Designing a minibinder against a bacterial PIN domain nuclease

The binder covers a surface of helices and adjoining loops, with a little strand, on a bacterial PIN domain nuclease, a component of a toxin-antitoxin system.

The target sequence is: MKLLLDTHALLWWLDGDERLPEPCRELIGGEGNIVLVSAASAWEITTKARLGKLPGAVAVAADFRKCLATQDFTPLAISLDHAVRAGNLPGPHRDPFDRMLIAQSQAEGVPLISNETLFDQYGIRRVW

The 64-residue starting design is: MEGFTPEEQAELYRGYLSLGPRLFQERFPKAIRRAFGKEVPLWIASDRVWRALRRLYRAERGLR

In silico complex, binder last:
């Protein structure tokens, strides 16, 4: 199956962090699953690492392409349709990176691995 | 492979032969952390072990 990681799920997987639940780890590690990592997560990670807001992400930010290659993760580009959807999502105070992940989960019809229960109101399949 | 007992090395090599890199990382995180310490992020340490095992595999089979 195809599945999309939110940014924290990606970082917790990369560091073996137990905040990522075992069912999620089984899905991400599962043979035959295609694990998508959004360009929005790359943008979020590089931005927040530069600002000192994600100190554990500095190595990922330094070579994001190597990170994807070592993990056999598939990059998901941001399309015009994704951008239009993200901009049109209801609610005035949502992280733009989160809005993009929601929009991509909708557009691509893939589950989103995320612990953020607020995403449930957007009618996506959230896995945690 | 430095930092691993012969038994660990054999288990890691069997893992390399049978698992993809994601499942390898998930299967052996404690052994990898012990060998590399907390200074090296897990995904980097795991990749280093994976590449070392690949070199061993290629050498045993006469590959470059």
């Amino acid at each position: 199956m195809k599945l999309l990681l939110d940014t924290h799920a990606l970082l917790w997987w990369l560091d073996g962090d137990e905040r990522l639940p075992e069912p999620c780890r089984e899905l991400i590690g599962g043979e035959g699953n295609i694990v998508l990592v959004s360009a929005a997560s790359a943008w979020e990670i590089t931005t927040k690492a530069r600002l000192g807001k994600l100190p554990g992400a500095v190595a990922v930010a330094a070579d994001f392409r190597k990170c994807l290659a070592t993990q056999d993760f598939t990059p998901l580009a941001i399309s015009l349709d994704h951008a239009v959807r993200a901009g049109n999502l209801p609610g005035p105070h949502r992280d733009p990176f989160d809005r993009m992940l929601i929009a991509q989960s909708q557009a691509e019809g893939v589950p989103l691995i995320s612990n953020e229960t607020l995403f449930d109101q957007y009618g996506i399949r959230r896995v945690w | 492979m430095e930092g691993f007992t012969p038994e660990e090395q054999a288990e890691l090599y069997r893992g390399y032969l049978s698992l993809g890199p994601r499942l390898f990382q998930e299967r052996f995180p404690k052994a990898i952390r012990r060998a590399f310490g907390k200074e090296v992020p897990l995904w980097i340490a795991s990749d280093r072990v994976w590449r070392a095992l690949r070199r061993l595999y290629r050498a045993e089979r006469g590959l470059r």

On the binder's second helix, Arg22 lies against the target's Trp13 and Phe73 and hydrogen bonds to the target backbone, with binder residues Leu23, Gln25, Glu26 and Arg33 also in contact. The third helix supplies Leu42, Trp43 and Asp47. All structures and outcomes here are computed predictions, untested by experiment. Each variant is made from and compared with the working design, the best so far, and substitutions always refer to the binder.

The first variant combines Gln25→Phe, Glu26→His and Arg33→Tyr, and is predicted to impair binding. Phe25 rests against the target's Trp13 and Leu14 but gives up glutamine's hydrogen bonds. His26 bonds to the Trp13 backbone in place of a salt bridge to target Arg25, while Tyr33 keeps the bond to the backbone of target Asp15. The new packing apparently does not repay the lost polar contacts.

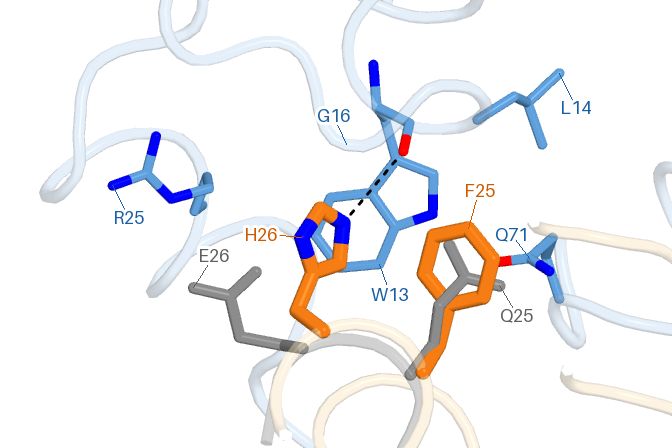
Gln25→Phe and Glu26→His near target Trp13, Arg25 and Gln71, with old side chains gray, new ones orange and target residues blue. The close-ups each come from a single predicted structure, whose polar contacts are dashed; the text follows the consensus of the predictions, so the two can differ.

With Arg22→Leu and Leu42→Lys, predicted binding is greatly reduced. Arg22 had hydrogen bonded to the target backbone at Ile28, Asn33, Gln71 and Asp72, which a leucine side chain cannot do, and Leu42 had rested on target Asp15. The variant cannot be placed reliably, so its own contacts are unknown.

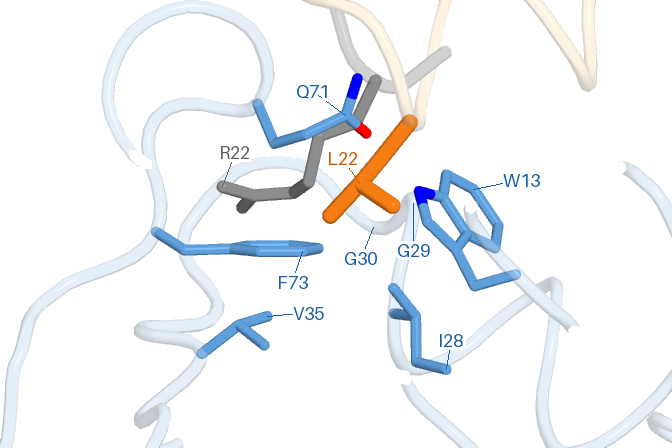
Arg22→Leu, overlaid on the earlier design's pose, near target Trp13, Ile28 and Phe73.

Glu26→Asn with Leu42→Glu gives a large predicted loss. No dependable binding arrangement emerges, but asparagine lacks the charge that paired with target Arg25, and Glu42 would bring an acid close to target Asp15, where repulsion is plausible.

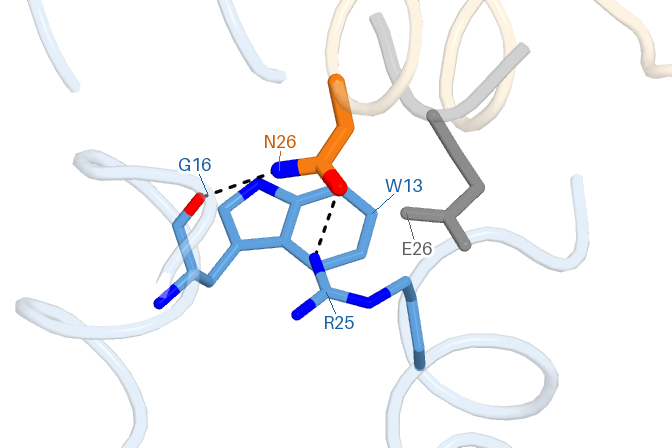
Glu26→Asn beside target Trp13, Gly16 and Arg25.

Together, Leu23→Glu, Glu26→Tyr and Ala31→Met are predicted to boost binding greatly. Tyr26 trades the salt bridge for packing against the target's Trp13, Arg25 and Glu26, plus a hydrogen bond to its Glu22. A ring with a polar tip may suit this partly aromatic, partly acidic patch better than an acid does. Position 23 exchanges packing against target Gly29 for a backbone hydrogen bond to target Glu31, and binder Arg22 gains a salt bridge to target Asp72. Met31 makes no lasting contact. This variant becomes the working design.

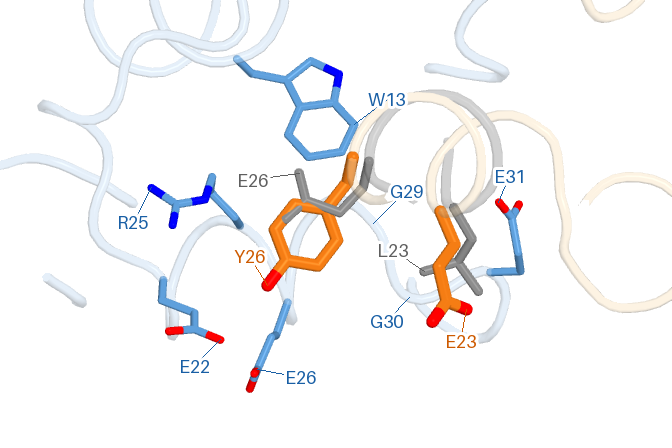
Glu26→Tyr and Leu23→Glu with target Trp13, Glu22, Arg25, Glu26 and Glu31.

Arg22→Met and Gln25→Glu are predicted to diminish binding sharply, leaving the binder's position uncertain. Methionine is long like arginine, but cannot reproduce its bonds to the target backbone or its salt bridge to Asp72. Glu25 also puts a charge where a neutral amide bonded to target Gln71, so either change could contribute.

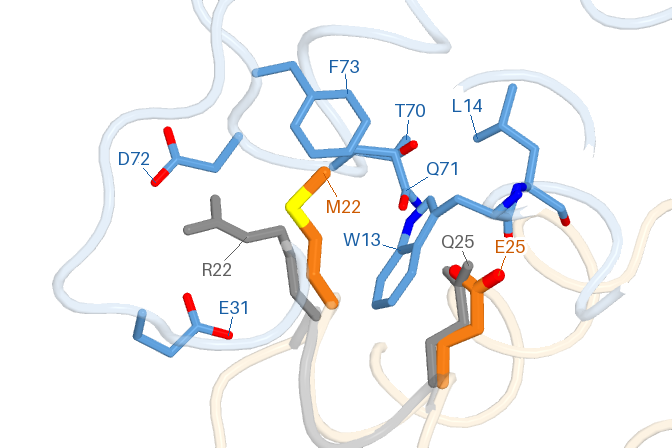
Arg22→Met and Gln25→Glu, overlaid on the earlier pose, near target Trp13, Gln71 and Asp72.

For Gly20→Val, Trp43→Gln and Asp47→Ala, the result is a large predicted loss. Trp43 had nestled among the target's Leu14, Ala59, Val60 and Cys67, while Asp47 met target Thr70 and Gly20 grazed target Glu31. Removing a big ring from that hydrophobic patch is a likely cause, though there is no trustworthy complex to inspect and the substitutions cannot be separated.

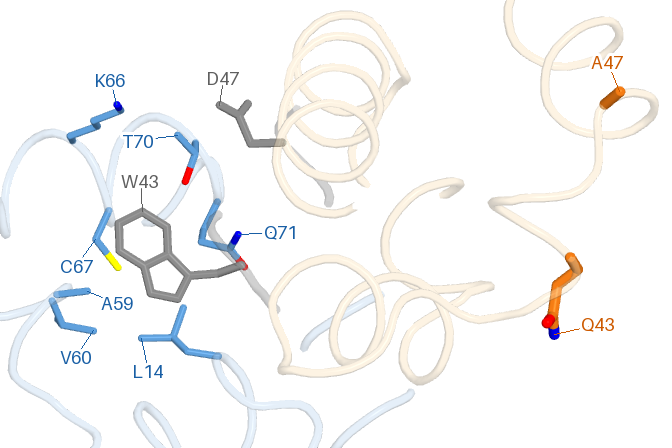
Trp43→Gln and Asp47→Ala, overlaid on the earlier pose, near target Leu14, Val60 and Thr70.

With Gly20→Ser, Phe36→Ile and Asp47→Glu, predicted binding is essentially unchanged. Glu47 lies against target Thr70 as aspartate did, and neither Ser20 nor Ile36 steadily engages the target, which may explain the tolerance. The substitutions are not carried forward.

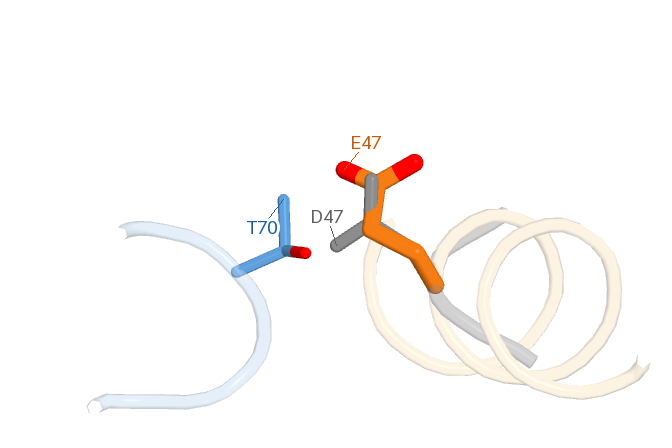
Asp47→Glu beside target Thr70.

Arg22→Tyr, Glu23→Ile and Leu42→Ala are predicted to impair binding severely, and no reliable placement results. Tyrosine's hydroxyl probably cannot replace the spread of hydrogen bond donors on arginine, and alanine offers less surface to target Asp15 than leucine did.

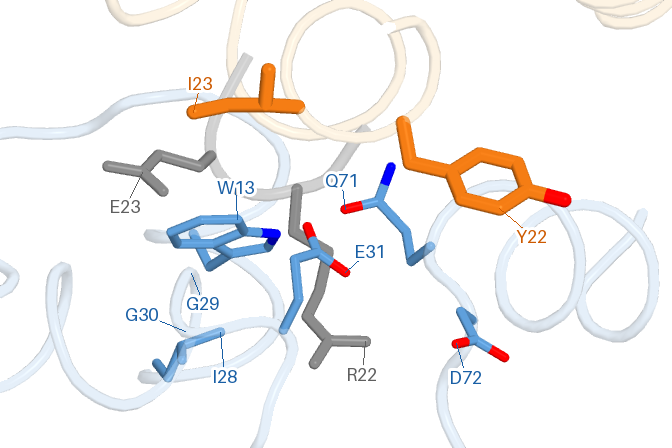
Arg22→Tyr and Glu23→Ile, overlaid on the earlier pose, near target Trp13, Glu31 and Asp72.

Glu23→Met, Tyr26→Lys and Ser46→Ala are predicted to improve binding. Lys26 still packs against the target's Trp13, Arg25 and Glu26, and now forms salt bridges with its Glu22 and Glu26. Lysine's hydrocarbon stem and charged tip seem to match both sides of this patch. Met23 keeps the backbone bond to target Glu31 and adds packing against target Gly29, while position 46 has no steady contact before or after. All three substitutions enter the working design.

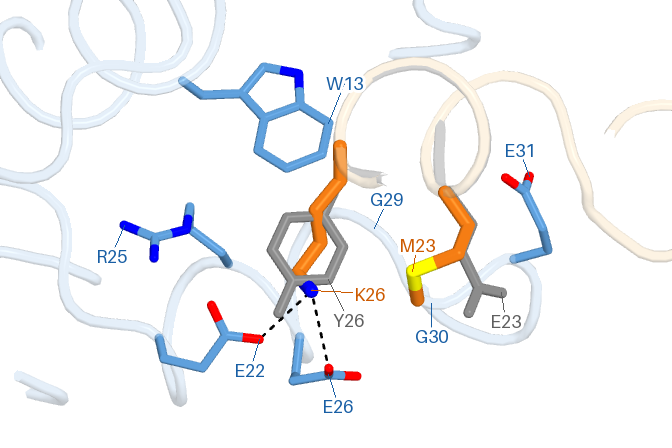
Tyr26→Lys and Glu23→Met with target Trp13, Glu22, Glu26 and Gly29.

Arg33→Phe, Pro41→Phe and Ile44→Trp bring a large predicted loss, with no well-defined complex. Phenylalanine has no side-chain donor to replace Arg33 at the backbone of target Asp15. Pro41 and Ile44 only brushed target Ala59, and bulky rings there might crowd the interface or disturb the binder's fold.

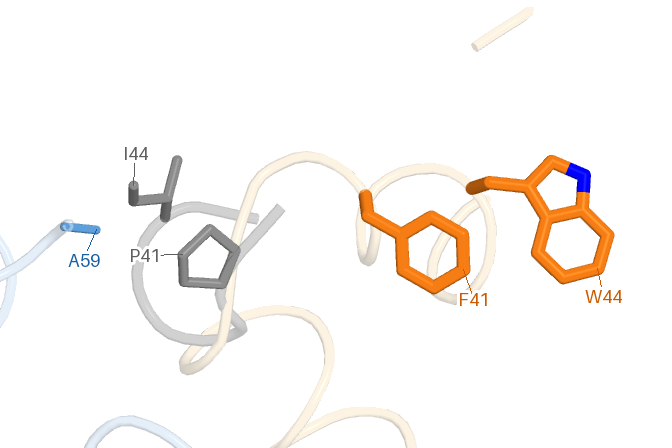
Ile44→Trp and Pro41→Phe, overlaid on the earlier pose, near target Ala59.

When Arg22→Phe is paired with Lys26→Ile, predicted binding is greatly reduced. The new contacts are uncertain, but neither hydrophobic side chain can form the old salt bridges to the target's Asp72, Glu22 and Glu26.

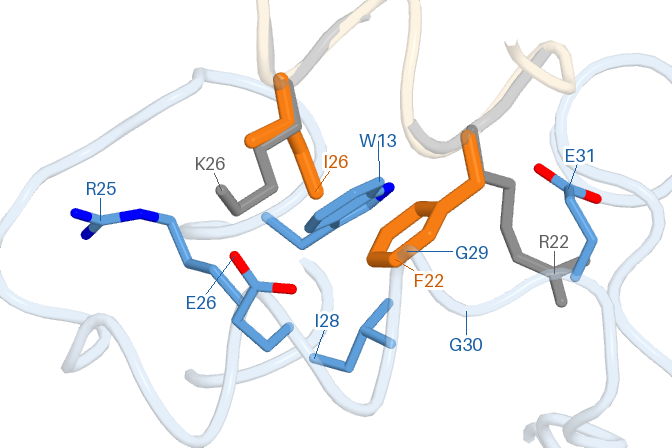
Arg22→Phe and Lys26→Ile, overlaid on the earlier pose, near target Trp13, Glu26 and Ile28.

Met23→Leu, Lys26→Glu and Met31→Arg are predicted to diminish binding steeply, and the binder finds no convincing position. Reversing the charge that faced the target's Glu22 and Glu26 probably hurts. Yet the starting design docked with both Leu23 and Glu26, so the old contacts are not a full explanation, and the new Arg31 may contribute.

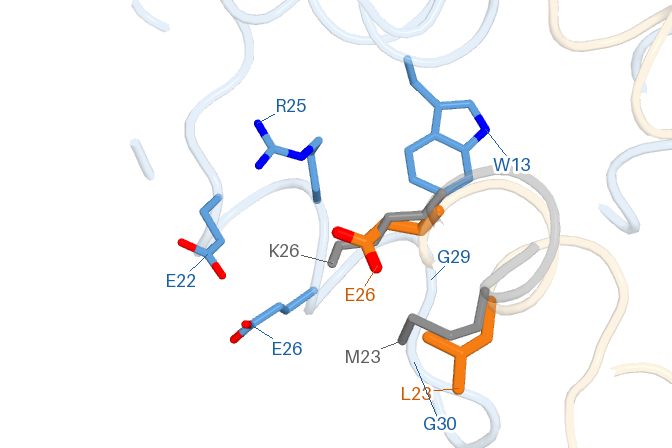
Lys26→Glu and Met23→Leu with target Glu22, Arg25, Glu26 and Gly29.

Gly20→Ser, Gln25→Ile and Lys26→Met produce a large predicted loss. Met26 still lies against the target's Trp13 and Arg25 but forms no salt bridges, and Ile25 swaps the hydrogen bond to target Gln71 for contact with Trp13. Ser20 only skims the target, while binder Arg22 and Met23 lose their backbone bonds to target Glu31. Packing again seems a poor replacement for polar contacts.

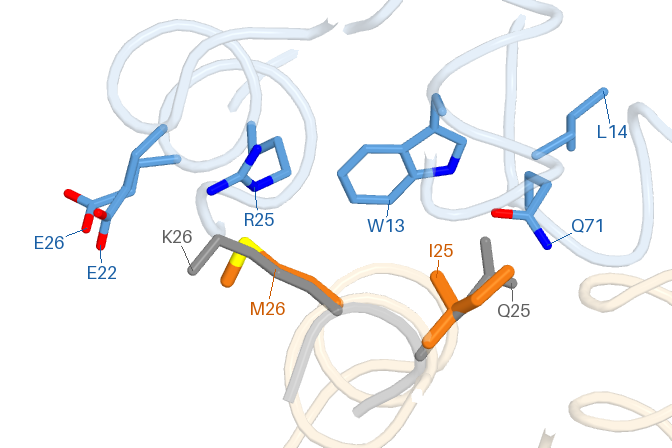
Lys26→Met and Gln25→Ile with target Trp13, Glu22, Glu26 and Gln71.

The combination of Gln25→Ala, Lys26→Arg and Asp47→Phe is predicted to impair binding greatly. Arg26 keeps the positive charge, but bonds to the backbone of target Trp13 and sits near the like-charged target Arg25 instead of pairing with the glutamates. Even a conservative substitution can thus change partners. Ala25 no longer reaches target Gln71, which may add to the cost, while Phe47 maintains contact with target Thr70.

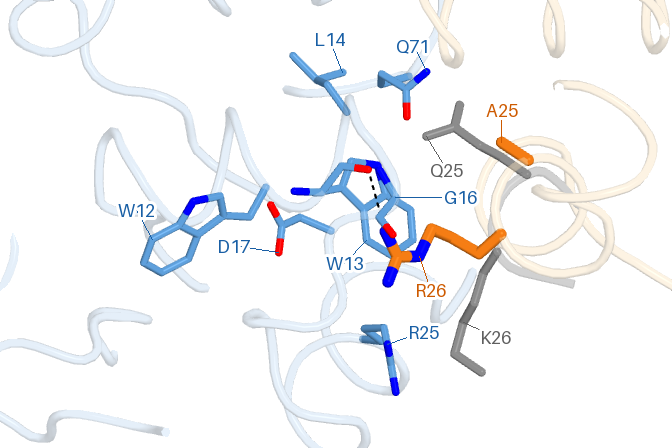
Lys26→Arg and Gln25→Ala with target Trp13, Gly16, Arg25 and Gln71.

With Gln25→Leu, Lys26→Met and Arg33→Leu, predicted binding is much reduced. Leu25 and Met26 both touch target Trp13, but the hydrogen bond to target Gln71 and the lysine's salt bridges disappear, and Leu33 lets go of target Asp15. These polar losses probably add up.

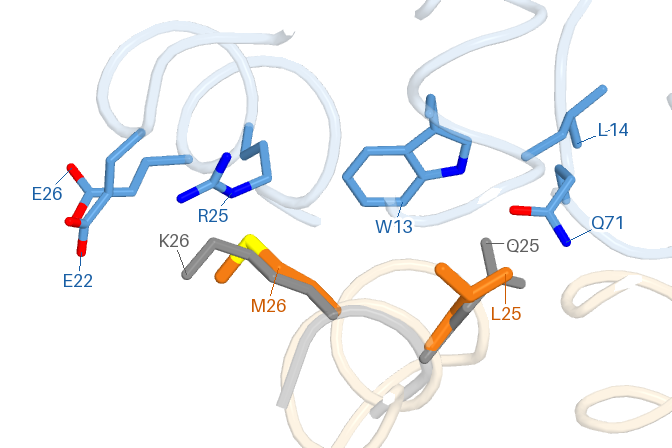
Lys26→Met and Gln25→Leu with target Trp13, Glu22, Glu26 and Gln71.

Lys26→Met and Asp47→Thr give a predicted loss. Methionine again packs without salt bridges, and Thr47 makes only glancing contact with the target's Thr70 and Gln71. The loss is smaller than in the preceding Met26 variants, which both replaced binder Gln25, suggesting that keeping this glutamine helps.

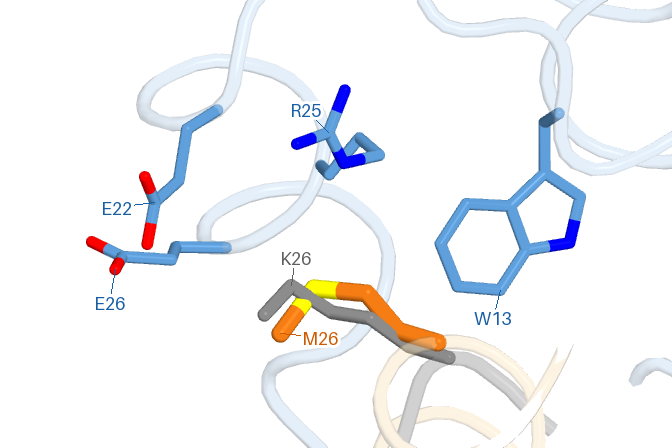
Lys26→Met with target Trp13, Glu22, Arg25 and Glu26.

Pro29→Ala and Arg33→Lys give a predicted gain. Lys33 bonds to the backbone of target Asp15 just as arginine did, position 29 still has no steady target contact, and binder Trp43 adds packing against target Thr70. The contacts explain little here, although replacing a proline may steady the second helix. Both substitutions join the working design.

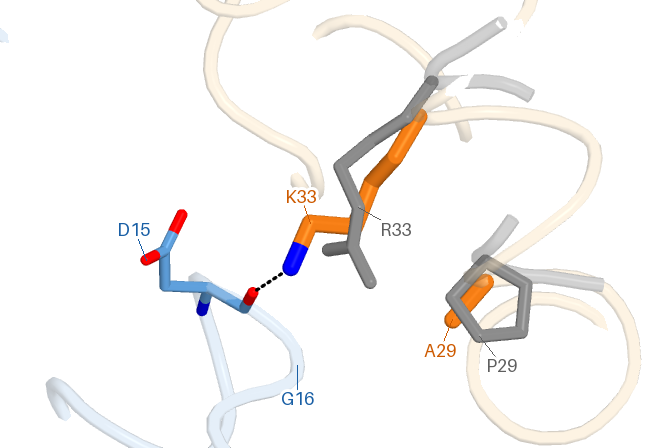
Arg33→Lys and Pro29→Ala with target Asp15 and Gly16.

Lys26→Glu and Leu42→Glu are predicted to diminish binding greatly, and the complex is left ill-defined. One acid would face the target's Glu22 and Glu26, formerly the lysine's partners, and the other its Asp15, so repulsion is plausible at both sites.

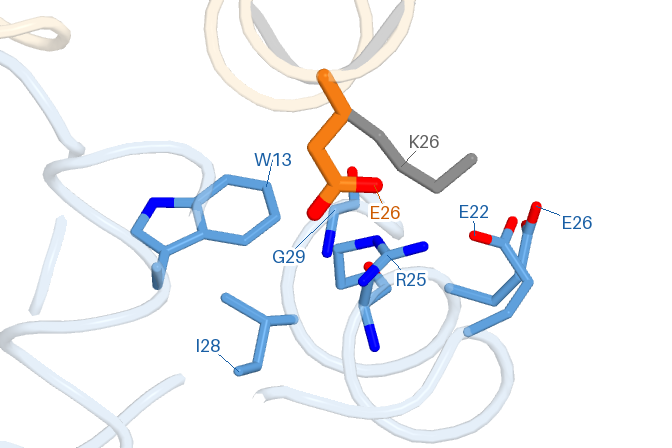
Lys26→Glu, overlaid on the earlier pose, near target Glu22, Arg25 and Glu26.

The best design overall carries Leu23→Met, Glu26→Lys, Pro29→Ala, Ala31→Met, Arg33→Lys and Ser46→Ala. Its predicted binding is greatly improved over the start, and its interface is modelled with confidence.

Its sequence is: MEGFTPEEQAELYRGYLSLGPRMFQKRFAKMIKRAFGKEVPLWIAADRVWRALRRLYRAERGLR

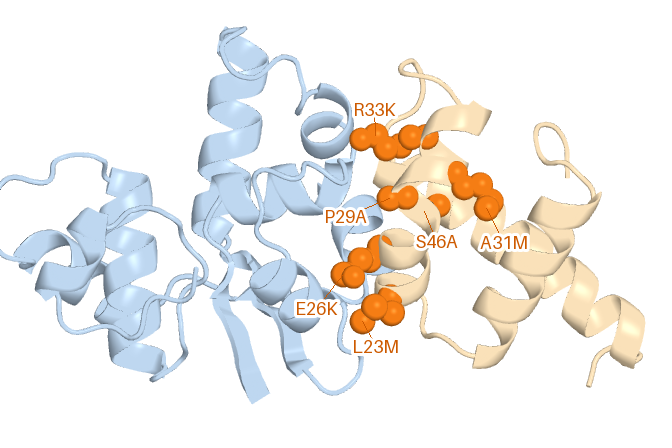
The whole final complex, with the target pale blue, the binder pale orange and side chains that differ from the start as orange spheres.

Because substitutions always come in groups, the preferences at single positions are inferences. The predictions favor arginine at binder position 22, packed against the target's Trp13 and Phe73 and bonded to its backbone; every variant replacing it shows a large predicted loss. They favor lysine at position 26, reaching along target Trp13 to the target's Glu22 and Glu26, with tyrosine a possible alternative. Around these, the binder does best with methionine at 23 against target Gly29, glutamine at 25 bonding to target Gln71, and a long donor such as lysine at 33 for the backbone of target Asp15.

On the third helix, the predictions favor keeping Leu42, the large ring of Trp43 in the hydrophobic patch around target Leu14 and Val60, and aspartate or glutamate at 47 beside target Thr70. They argue against acids at binder positions 26 and 42, bulky rings at 41 and 44, and above all against trading the polar contacts of positions 22, 25, 26 and 33 for hydrophobic packing alone.